Interviewer: The target is a DUF7726 domain-containing protein from Pleosporineae, possibly a single domain of it.

Target sequence: MLGIKTIPAAKKVATATGKDVVPKVDDIKLAGEEDDAVEVYDTCDEIRRKINAFLKKPGVTAAAFCRAISASHHKTPKKISSTQLSAFRSKKGPYAGNTSAVFYGSYVYFEKLRIKEGKPKSKKRQEMEKIHGVRGGVVTDHLMETFICFGNERPSMDSFGRLTIHKK

Starting nanobody, numbered sequentially like the target: QVQLQESGGGLVQAGGSLRLSCKASGITLRGLDLTWYRQAPGKERELVALILGEDNIKTVDSVKGRFTISRDNVQNTVYLEMNNLKPEDTAVYYCNADDLESEKEYWGQGTQVTVSS

Co-folded model of the target and the binder:
Amino acid sequence: MLGIKTIPAAKKVATATGKDVVPKVDDIKLAGEEDDAVEVYDTCDEIRRKINAFLKKPGVTAAAFCRAISASHHKTPKKISSTQLSAFRSKKGPYAGNTSAVFYGSYVYFEKLRIKEGKPKSKKRQEMEKIHGVRGGVVTDHLMETFICFGNERPSMDSFGRLTIHKK
Amino acid sequence: QVQLQESGGGLVQAGGSLRLSCKASGITLRGLDLTWYRQAPGKERELVALILGEDNIKTVDSVKGRFTISRDNVQNTVYLEMNNLKPEDTAVYYCNADDLESEKEYWGQGTQVTVSS
């Protein structure tokens, strides 16, 4: 007698087909999006904060969110996996995860959502534009783990990702 | 326990066609994110085509119009139909299934596709 081995098809489908409260944002266009080159003005830690808050909302699922941020990549198709989302969320630091498709995709999604909801740029966002604007935003295409300073100096990094060199 | 088994690879002349199959056991593919990747020697693994959830299909530009991903929920199998094959399509092709609800991702062992000129 073969028991139900793992998952009956009918029982499993309900979670994947439930009503999705993750807002659609594809009617919002951002400069640079067609080349996957939207300028990013949040740190990785701020994006983690936004992700965590978003996933706590009633009816929001990680699956619907992952699909929404995958869709925020317009030039090169991306599949944001459960592993990638978990790996990004487990890191700490303003640039920790900056090359992840989760980081860029989430920023694009949340920026479009801010615009769709008619919300102004926060004071933190305005400061990020001042700090990172000359370089076209937070770097997303290479790691930010190398610092260059003289031997009588030490670097420090604030919550905006701003490097400050201190004299010892 | 959970297995993804690719088949249908092989040697084919340029311009030819192949259909890759990825049969799942121990997990039901309905509603999962399903992806075909490929990796040529000395190159990074790259996404080829995907189904997000039930029917959101995307294909990379280099194979658009030539490759088609599909899922058969009765046979619990995902397919990659490959037409008008080119030597640059030569790679090991990998099937991936992602159950975002359980936060588990599954990979097949891969199947070789070789396209001769």
């Amino acid at each position: 007698m073969l028991g139900i081995k793992t998952i009956p098809a009918a029982k499993k489908v309900a979670t994947a087909t439930g009503k999705d409260v993750v807002p659609k944002v594809d009617d919002i266009k951002l400069a640079g999006e067609e080349d996957d080159a939207v300028e990013v003005y949040d740190t990785c830690d701020e994006i983690r904060r936004k992700i965590n808050a978003f996933l706590k909302k009633p009816g929001v699922t990680a699956a619907a969110f992952c699909r929404a941020i995958s869709a925020s990549h317009h030039k090169t198709p991306k599949k944001i996996s459960s592993t990638q989302l978990s790996a990004f969320r487990s890191k700490k630091g303003p640039y920790a995860g900056n090359t992840s498709a989760v980081f860029y995709g989430s920023y694009v999604y949340f920026e479009k959502l801010r615009i769709k909801e008619g919300k102004p740029k926060s004071k933190k966002r305005q400061e990020m534009e001042k700090i990172h604007g000359v370089r076209g935003g937070v770097v997303t295409d290479h790691l930010m783990e190398t610092f260059i300073c003289f031997g009588n100096e030490r670097p420090s990094m604030d919550s905006f990702g701003r490097l400050t060199i201190h004299k010892k | 326990q959970v297995q993804l088994q690719e088949s249908g690879g092989g040697l084919v002349q340029a311009g030819g066609s192949l259909r890759l199959s990825c049969k799942a056991s121990g997990i039901t593919l309905r509603g999962l994110d399903l992806t075909w990747y490929r990796q040529a020697p000395g190159k990074e693994r790259e996404l080829v085509a995907l189904i997000l959830g039930e029917d959101n299909i995307k294909t990379v530009d280099s194979v658009k119009g030539r490759f088609t991903i599909s899922r058969d929920n009765v046979q619990n199998t995902v397919y990659l139909e490959m037409n008008n094959l080119k030597p640059e399509d030569t790679a090991v092709y990998y099937c991936n299934a992602d159950d975002l609800e359980s936060e588990k991702e599954y990979w097949g062992q891969g199947t070789q596709v070789t396209v001769s000129s």

Designer: Every structure and outcome here comes from computational prediction, with nothing measured in a lab.

Interviewer: The first variant is L52K. The binder's L52, in CDR2, rests against target K79. What is the predicted net effect on binding?

Designer: A large net loss. No reliable binding arrangement emerges. Putting a lysine beside the target's lysine may contribute, but without a structure the cause stays open.

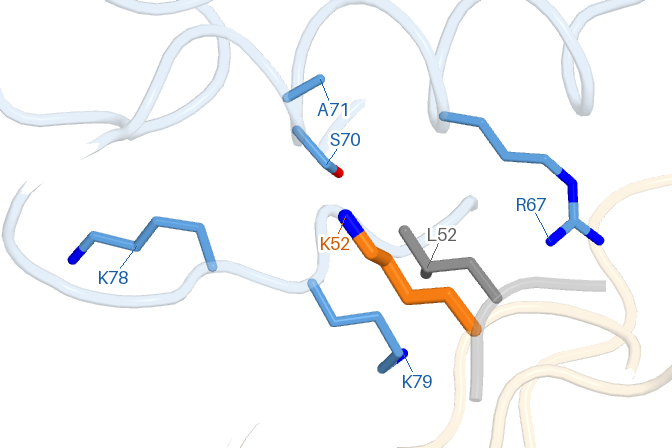
Binder L52K near target R67, K78 and K79, with the old side chain gray, the new one orange and target residues blue. These views use one predicted model apiece and draw its polar contacts as dashes; the text follows the consensus of the predictions, so the two can differ.

Interviewer: Also in CDR2, G53 only grazes target R67. Does G53Y weaken or strengthen the modelled association?

Designer: It weakens it, and the binder's placement becomes uncertain. Tyrosine may be too bulky here, or the loop may need glycine's backbone freedom.

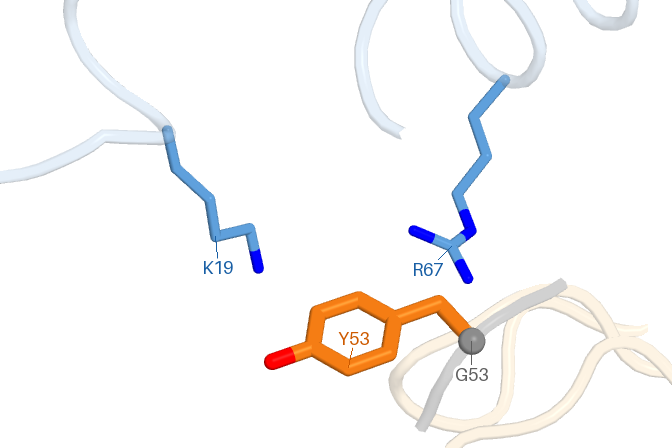
Binder G53Y with target K19 and R67.

Interviewer: K104, in CDR3, has no consistent contact with the target. Is K104I enhancing, neutral or detrimental for predicted affinity?

Designer: Neutral. Isoleucine finds no lasting partner either, which probably explains why losing the charge matters so little.

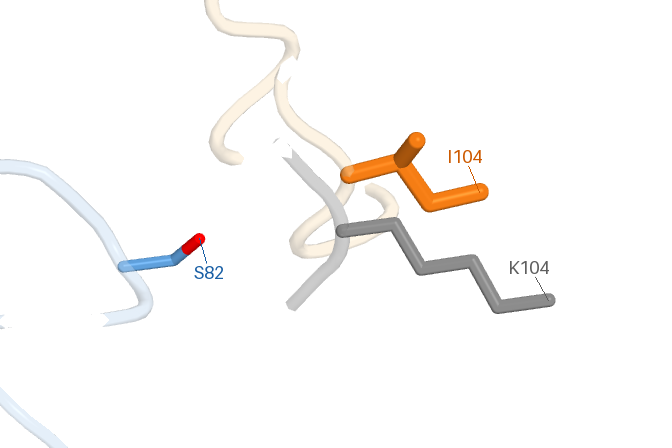
Binder K104I with target S82.

Interviewer: D99, in the same loop, also lacks a stable target contact. What net effect on binding is expected from D99E?

Designer: No net effect. Glutamate keeps the negative charge and adds a little reach, but still makes no regular contact.

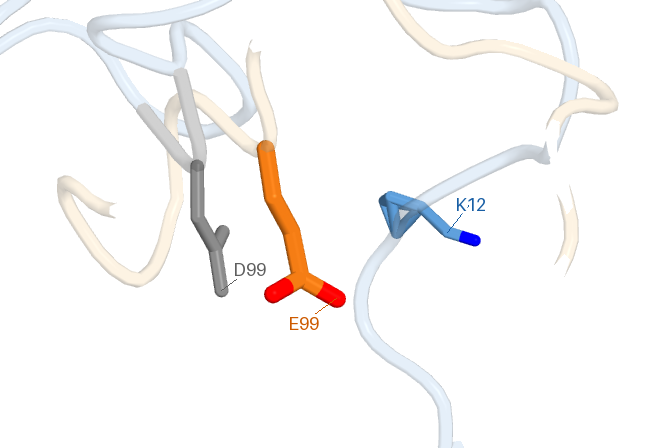
Binder D99E with target K12.

Interviewer: In CDR1, L32 just brushes target R67. Does L32W make the predicted association weaker or stronger?

Designer: Much weaker, with no dependable model of the complex. Leucine may help support its own loop, in a space too small for tryptophan.

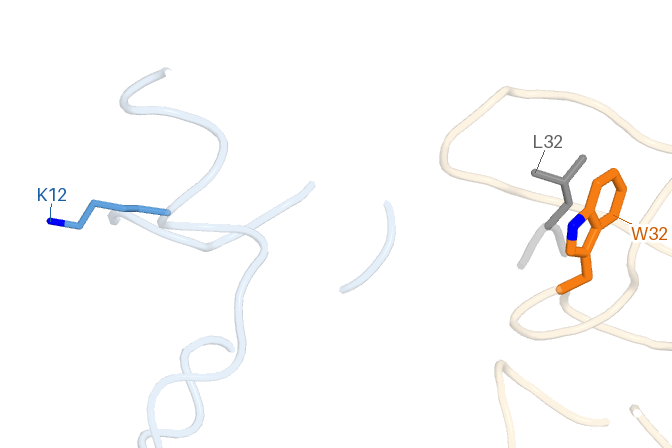
Binder L32W with target K12.

Interviewer: L50, in CDR2, lies at the edge of contact with target P77. How would you classify L50V for predicted affinity?

Designer: Enhancing, so this becomes the best design so far. V50 packs against target K79, and the binder's framework L47 now meets target P77. The shorter, branched side chain may let that target loop settle closer.

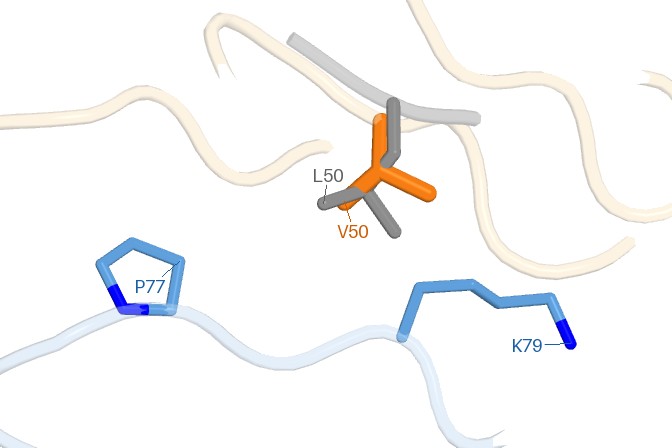
Binder L50V with target P77 and K79.

Interviewer: With V50 in place, the next substitution is E54S. This CDR2 glutamate holds no steady target contact. What is the computed net effect on binding?

Designer: A net loss. Serine makes no steady contact either, and the binder's K58 loses its packing with target P77. Glutamate might shape CDR2 or attract this lysine-rich target from a distance, but the contacts don't settle it.

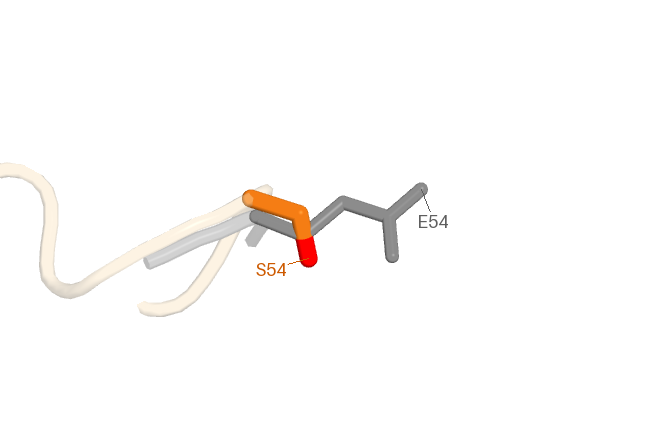
Binder E54S, with no target residue near enough to draw.

Interviewer: In CDR3, L100 sits against target A63, C66, R67, S81 and S82. Does L100F weaken or strengthen the predicted association?

Designer: It strengthens it greatly, giving a new best design so far. F100 trades target R67 for A62 and keeps the others. The flat ring probably fills the space between the target's helices better.

The surroundings shift too. Binder E105 gains a hydrogen bond to target S81, while binder L52 and D98 pack on target K79 and S82, respectively. Binder G31 loses its backbone hydrogen bond to target R67, and binder K58 and D98 stop packing on target P77 and K79, respectively.

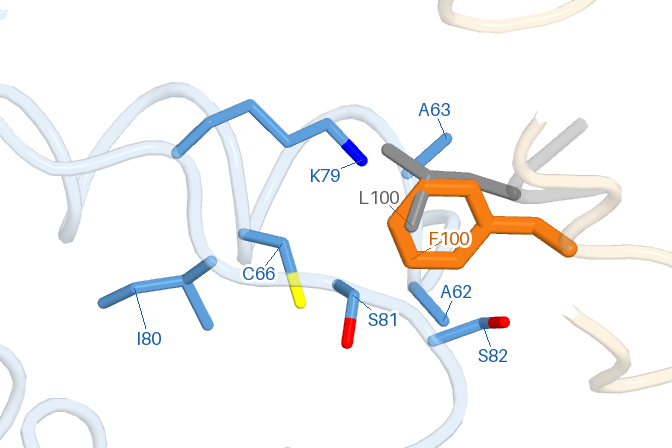
Binder L100F with target A62, A63, C66, S81 and S82.

Interviewer: The design now carries V50 and F100. Its CDR3 residue E103 skims target S82, T83 and S86. Is E103P enhancing, neutral or detrimental in the prediction?

Designer: Neutral, so it isn't kept. Proline packs on target S82, but this peripheral site seems to care little about the added rigidity or the missing charge.

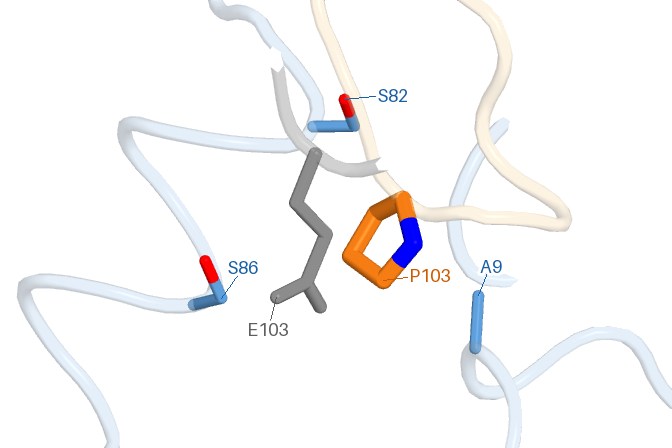
Binder E103P with target A9, S82 and S86.

Interviewer: T35, in CDR1, makes only slight contact with target K79. What net change in binding is predicted for T35L?

Designer: A net loss, even though leucine packs on that lysine. It may crowd the space around the charged tip or replace a helpful polar neighbor. An added contact need not be a favorable one.

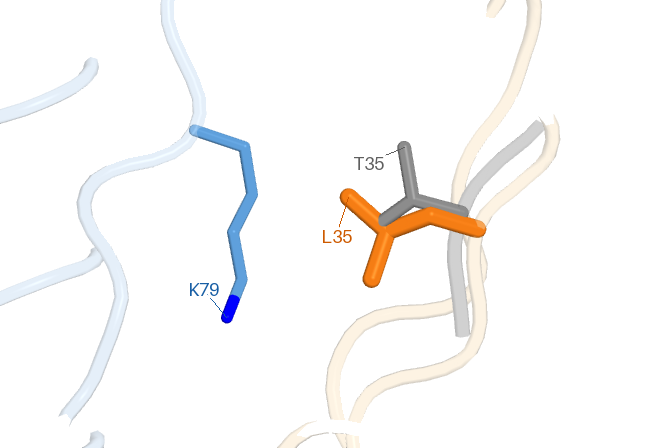
Binder T35L with target K79.

Interviewer: In the best design so far, V50 touches target K79 only lightly. Does V50T weaken or strengthen the modelled association?

Designer: It does neither, and valine stays. Threonine packs on target K79 and has nearly valine's shape. Since leucine fares worse, compactness seems to matter more here than being purely nonpolar.

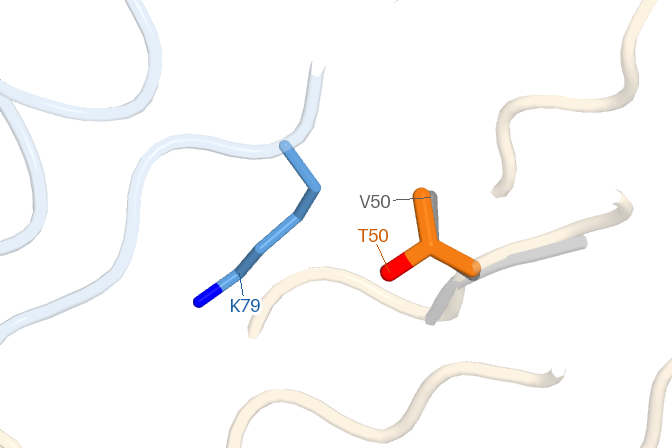
Binder V50T with target K79.

Interviewer: The binder's F100 contacts target A62, A63, C66, S81 and S82. How do you classify F100I for predicted affinity?

Designer: Detrimental. Isoleucine keeps all of those except S81, while binder L47 and V60 leave target P77 and binder L52 leaves target K79. Binder G31 regains its hydrogen bond to target R67, binder D98 packs on target K79 again, and binder E101 hydrogen-bonds to the backbone of target A62, but these don't compensate. With both leucine and isoleucine behind phenylalanine, the site appears to favor a broad ring.

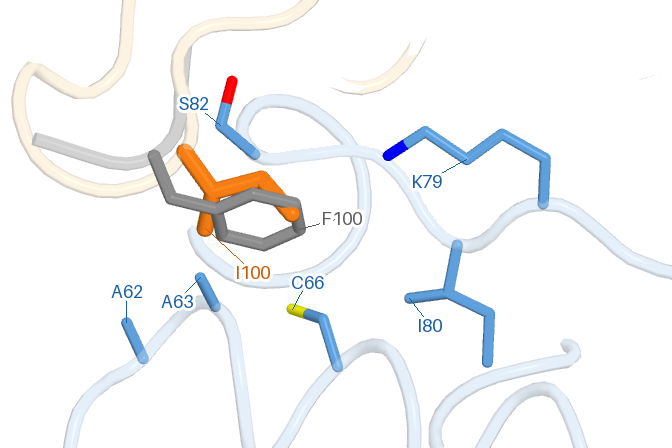
Binder F100I with target A62, A63, C66 and S82, the old binder superimposed on the new pose.

Interviewer: E105, in CDR3, hydrogen-bonds to target S81 and T83 and packs against T83. What is the expected net effect of E105T on binding?

Designer: A net loss. Threonine keeps the packing but neither hydrogen bond. It is probably too short to reach the two hydroxyls as glutamate does.

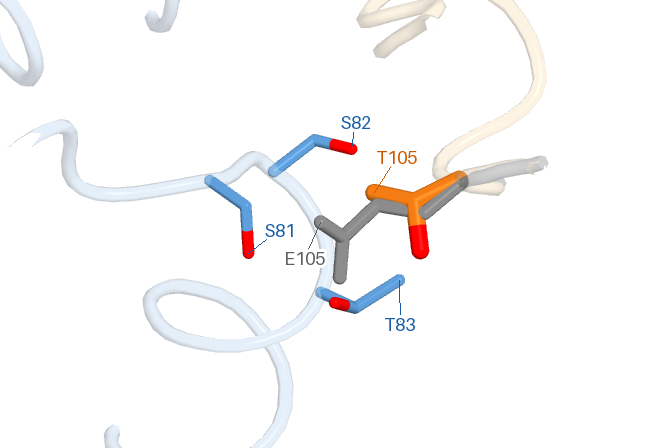
Binder E105T with target S81, S82 and T83.

Interviewer: The binder's L52 now lies against both R67 and K79 of the target. Does L52Q weaken or strengthen the predicted association?

Designer: Neither. Glutamine packs on target R67 alone, and the binder's D33 loses its salt bridge to that arginine. The interface apparently copes without those two interactions.

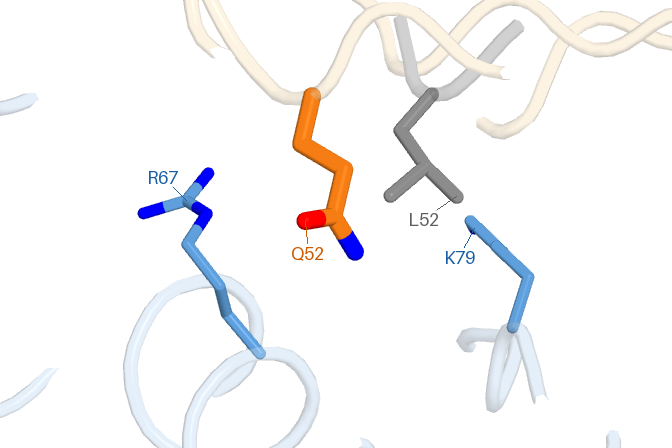
Binder L52Q with target R67 and K79.

Interviewer: Starting again from leucine against those two target residues, is L52R enhancing, neutral or detrimental for modelled affinity?

Designer: Neutral. Arginine packs on target R67 despite bringing like charges close. Binder D33 again loses that salt bridge, while binder L47 picks up target K79. So positive charge alone can't explain the L52K result. Arginine's flat end may stack in a way lysine cannot, or the design with V50 and F100 may be more forgiving.

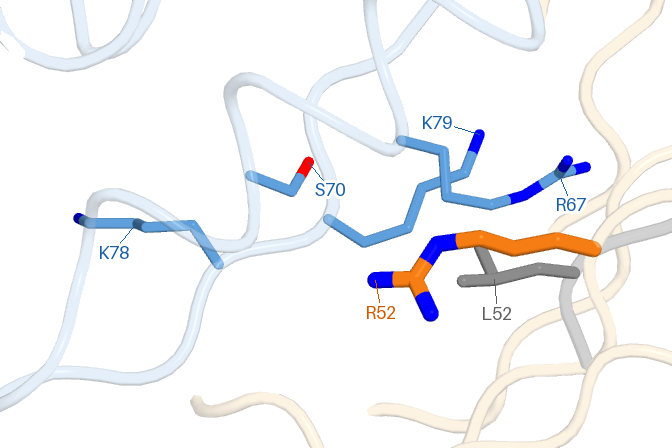
Binder L52R with target R67, S70, K78 and K79.

Interviewer: D98, in CDR3, forms a salt bridge with target K79, packs on target S81 and S82, and hydrogen-bonds to both the side chain and backbone of S82. What net effect on binding is predicted for D98I?

Designer: A large net loss, leaving no trustworthy docked structure. Isoleucine's side chain can neither pair with a charge nor accept hydrogen bonds, so it likely removes a central polar anchor.

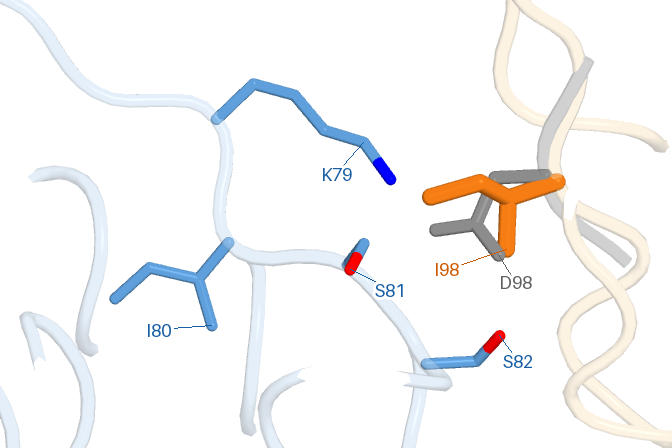
Binder D98I with target K79, I80, S81 and S82, the variant superimposed on the earlier design's pose.

Interviewer: Take L52W, again replacing the leucine that contacts target R67 and K79. Is the predicted association weaker or stronger?

Designer: Stronger, and the substitution is kept. Tryptophan packs on both residues, although binder D33 loses its salt bridge to target R67. A wide aromatic face can cover their long side chains and attract their positive charges, which may be its advantage over the other residues tried here.

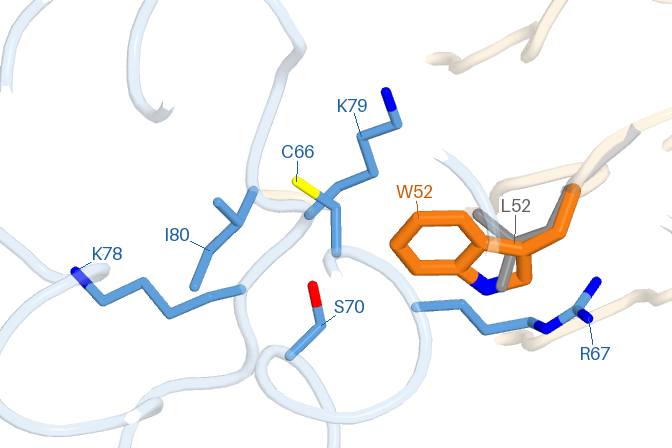
Binder L52W with target C66, R67, S70, K78 and K79, the old binder superimposed on the new pose.

Interviewer: Which design is best overall?

Designer: The one combining L50V, L52W and L100F. Its predicted binding is far better than the starting nanobody's, and its interface is modelled with confidence.

Final sequence: QVQLQESGGGLVQAGGSLRLSCKASGITLRGLDLTWYRQAPGKERELVAVIWGEDNIKTVDSVKGRFTISRDNVQNTVYLEMNNLKPEDTAVYYCNADDFESEKEYWGQGTQVTVSS

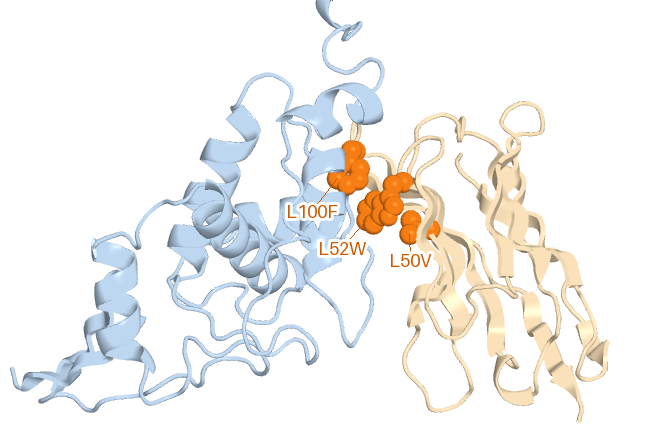
The whole final complex, with the target pale blue, the binder pale orange and the side chains that differ from the start as orange spheres.

Interviewer: What does this target want from a binder?

Designer: The predictions favor surrounding target K79 with both charge and packing. Binder D33 and D98 supply the salt bridges, a compact valine or threonine fits at 50, and tryptophan at 52 spans target K79 and R67. Framework L47 and V60 provide nonpolar contacts with target P77.

In CDR3, they favor phenylalanine at 100, against the target's helical A62, A63 and C66 and the nearby S81 and S82. They also favor acidic hydrogen-bond acceptors: aspartate at 98 for target S82, and the longer glutamate at 105 for target S81 and T83.

They argue against replacing D98 with a nonpolar residue, shortening E105, or adding bulk at binder positions 32, 35 and 53. Lysine at 52 and serine at 54 also fare poorly, for less certain reasons. Positions 99, 103 and 104 tolerate the substitutions tried, with no predicted gain.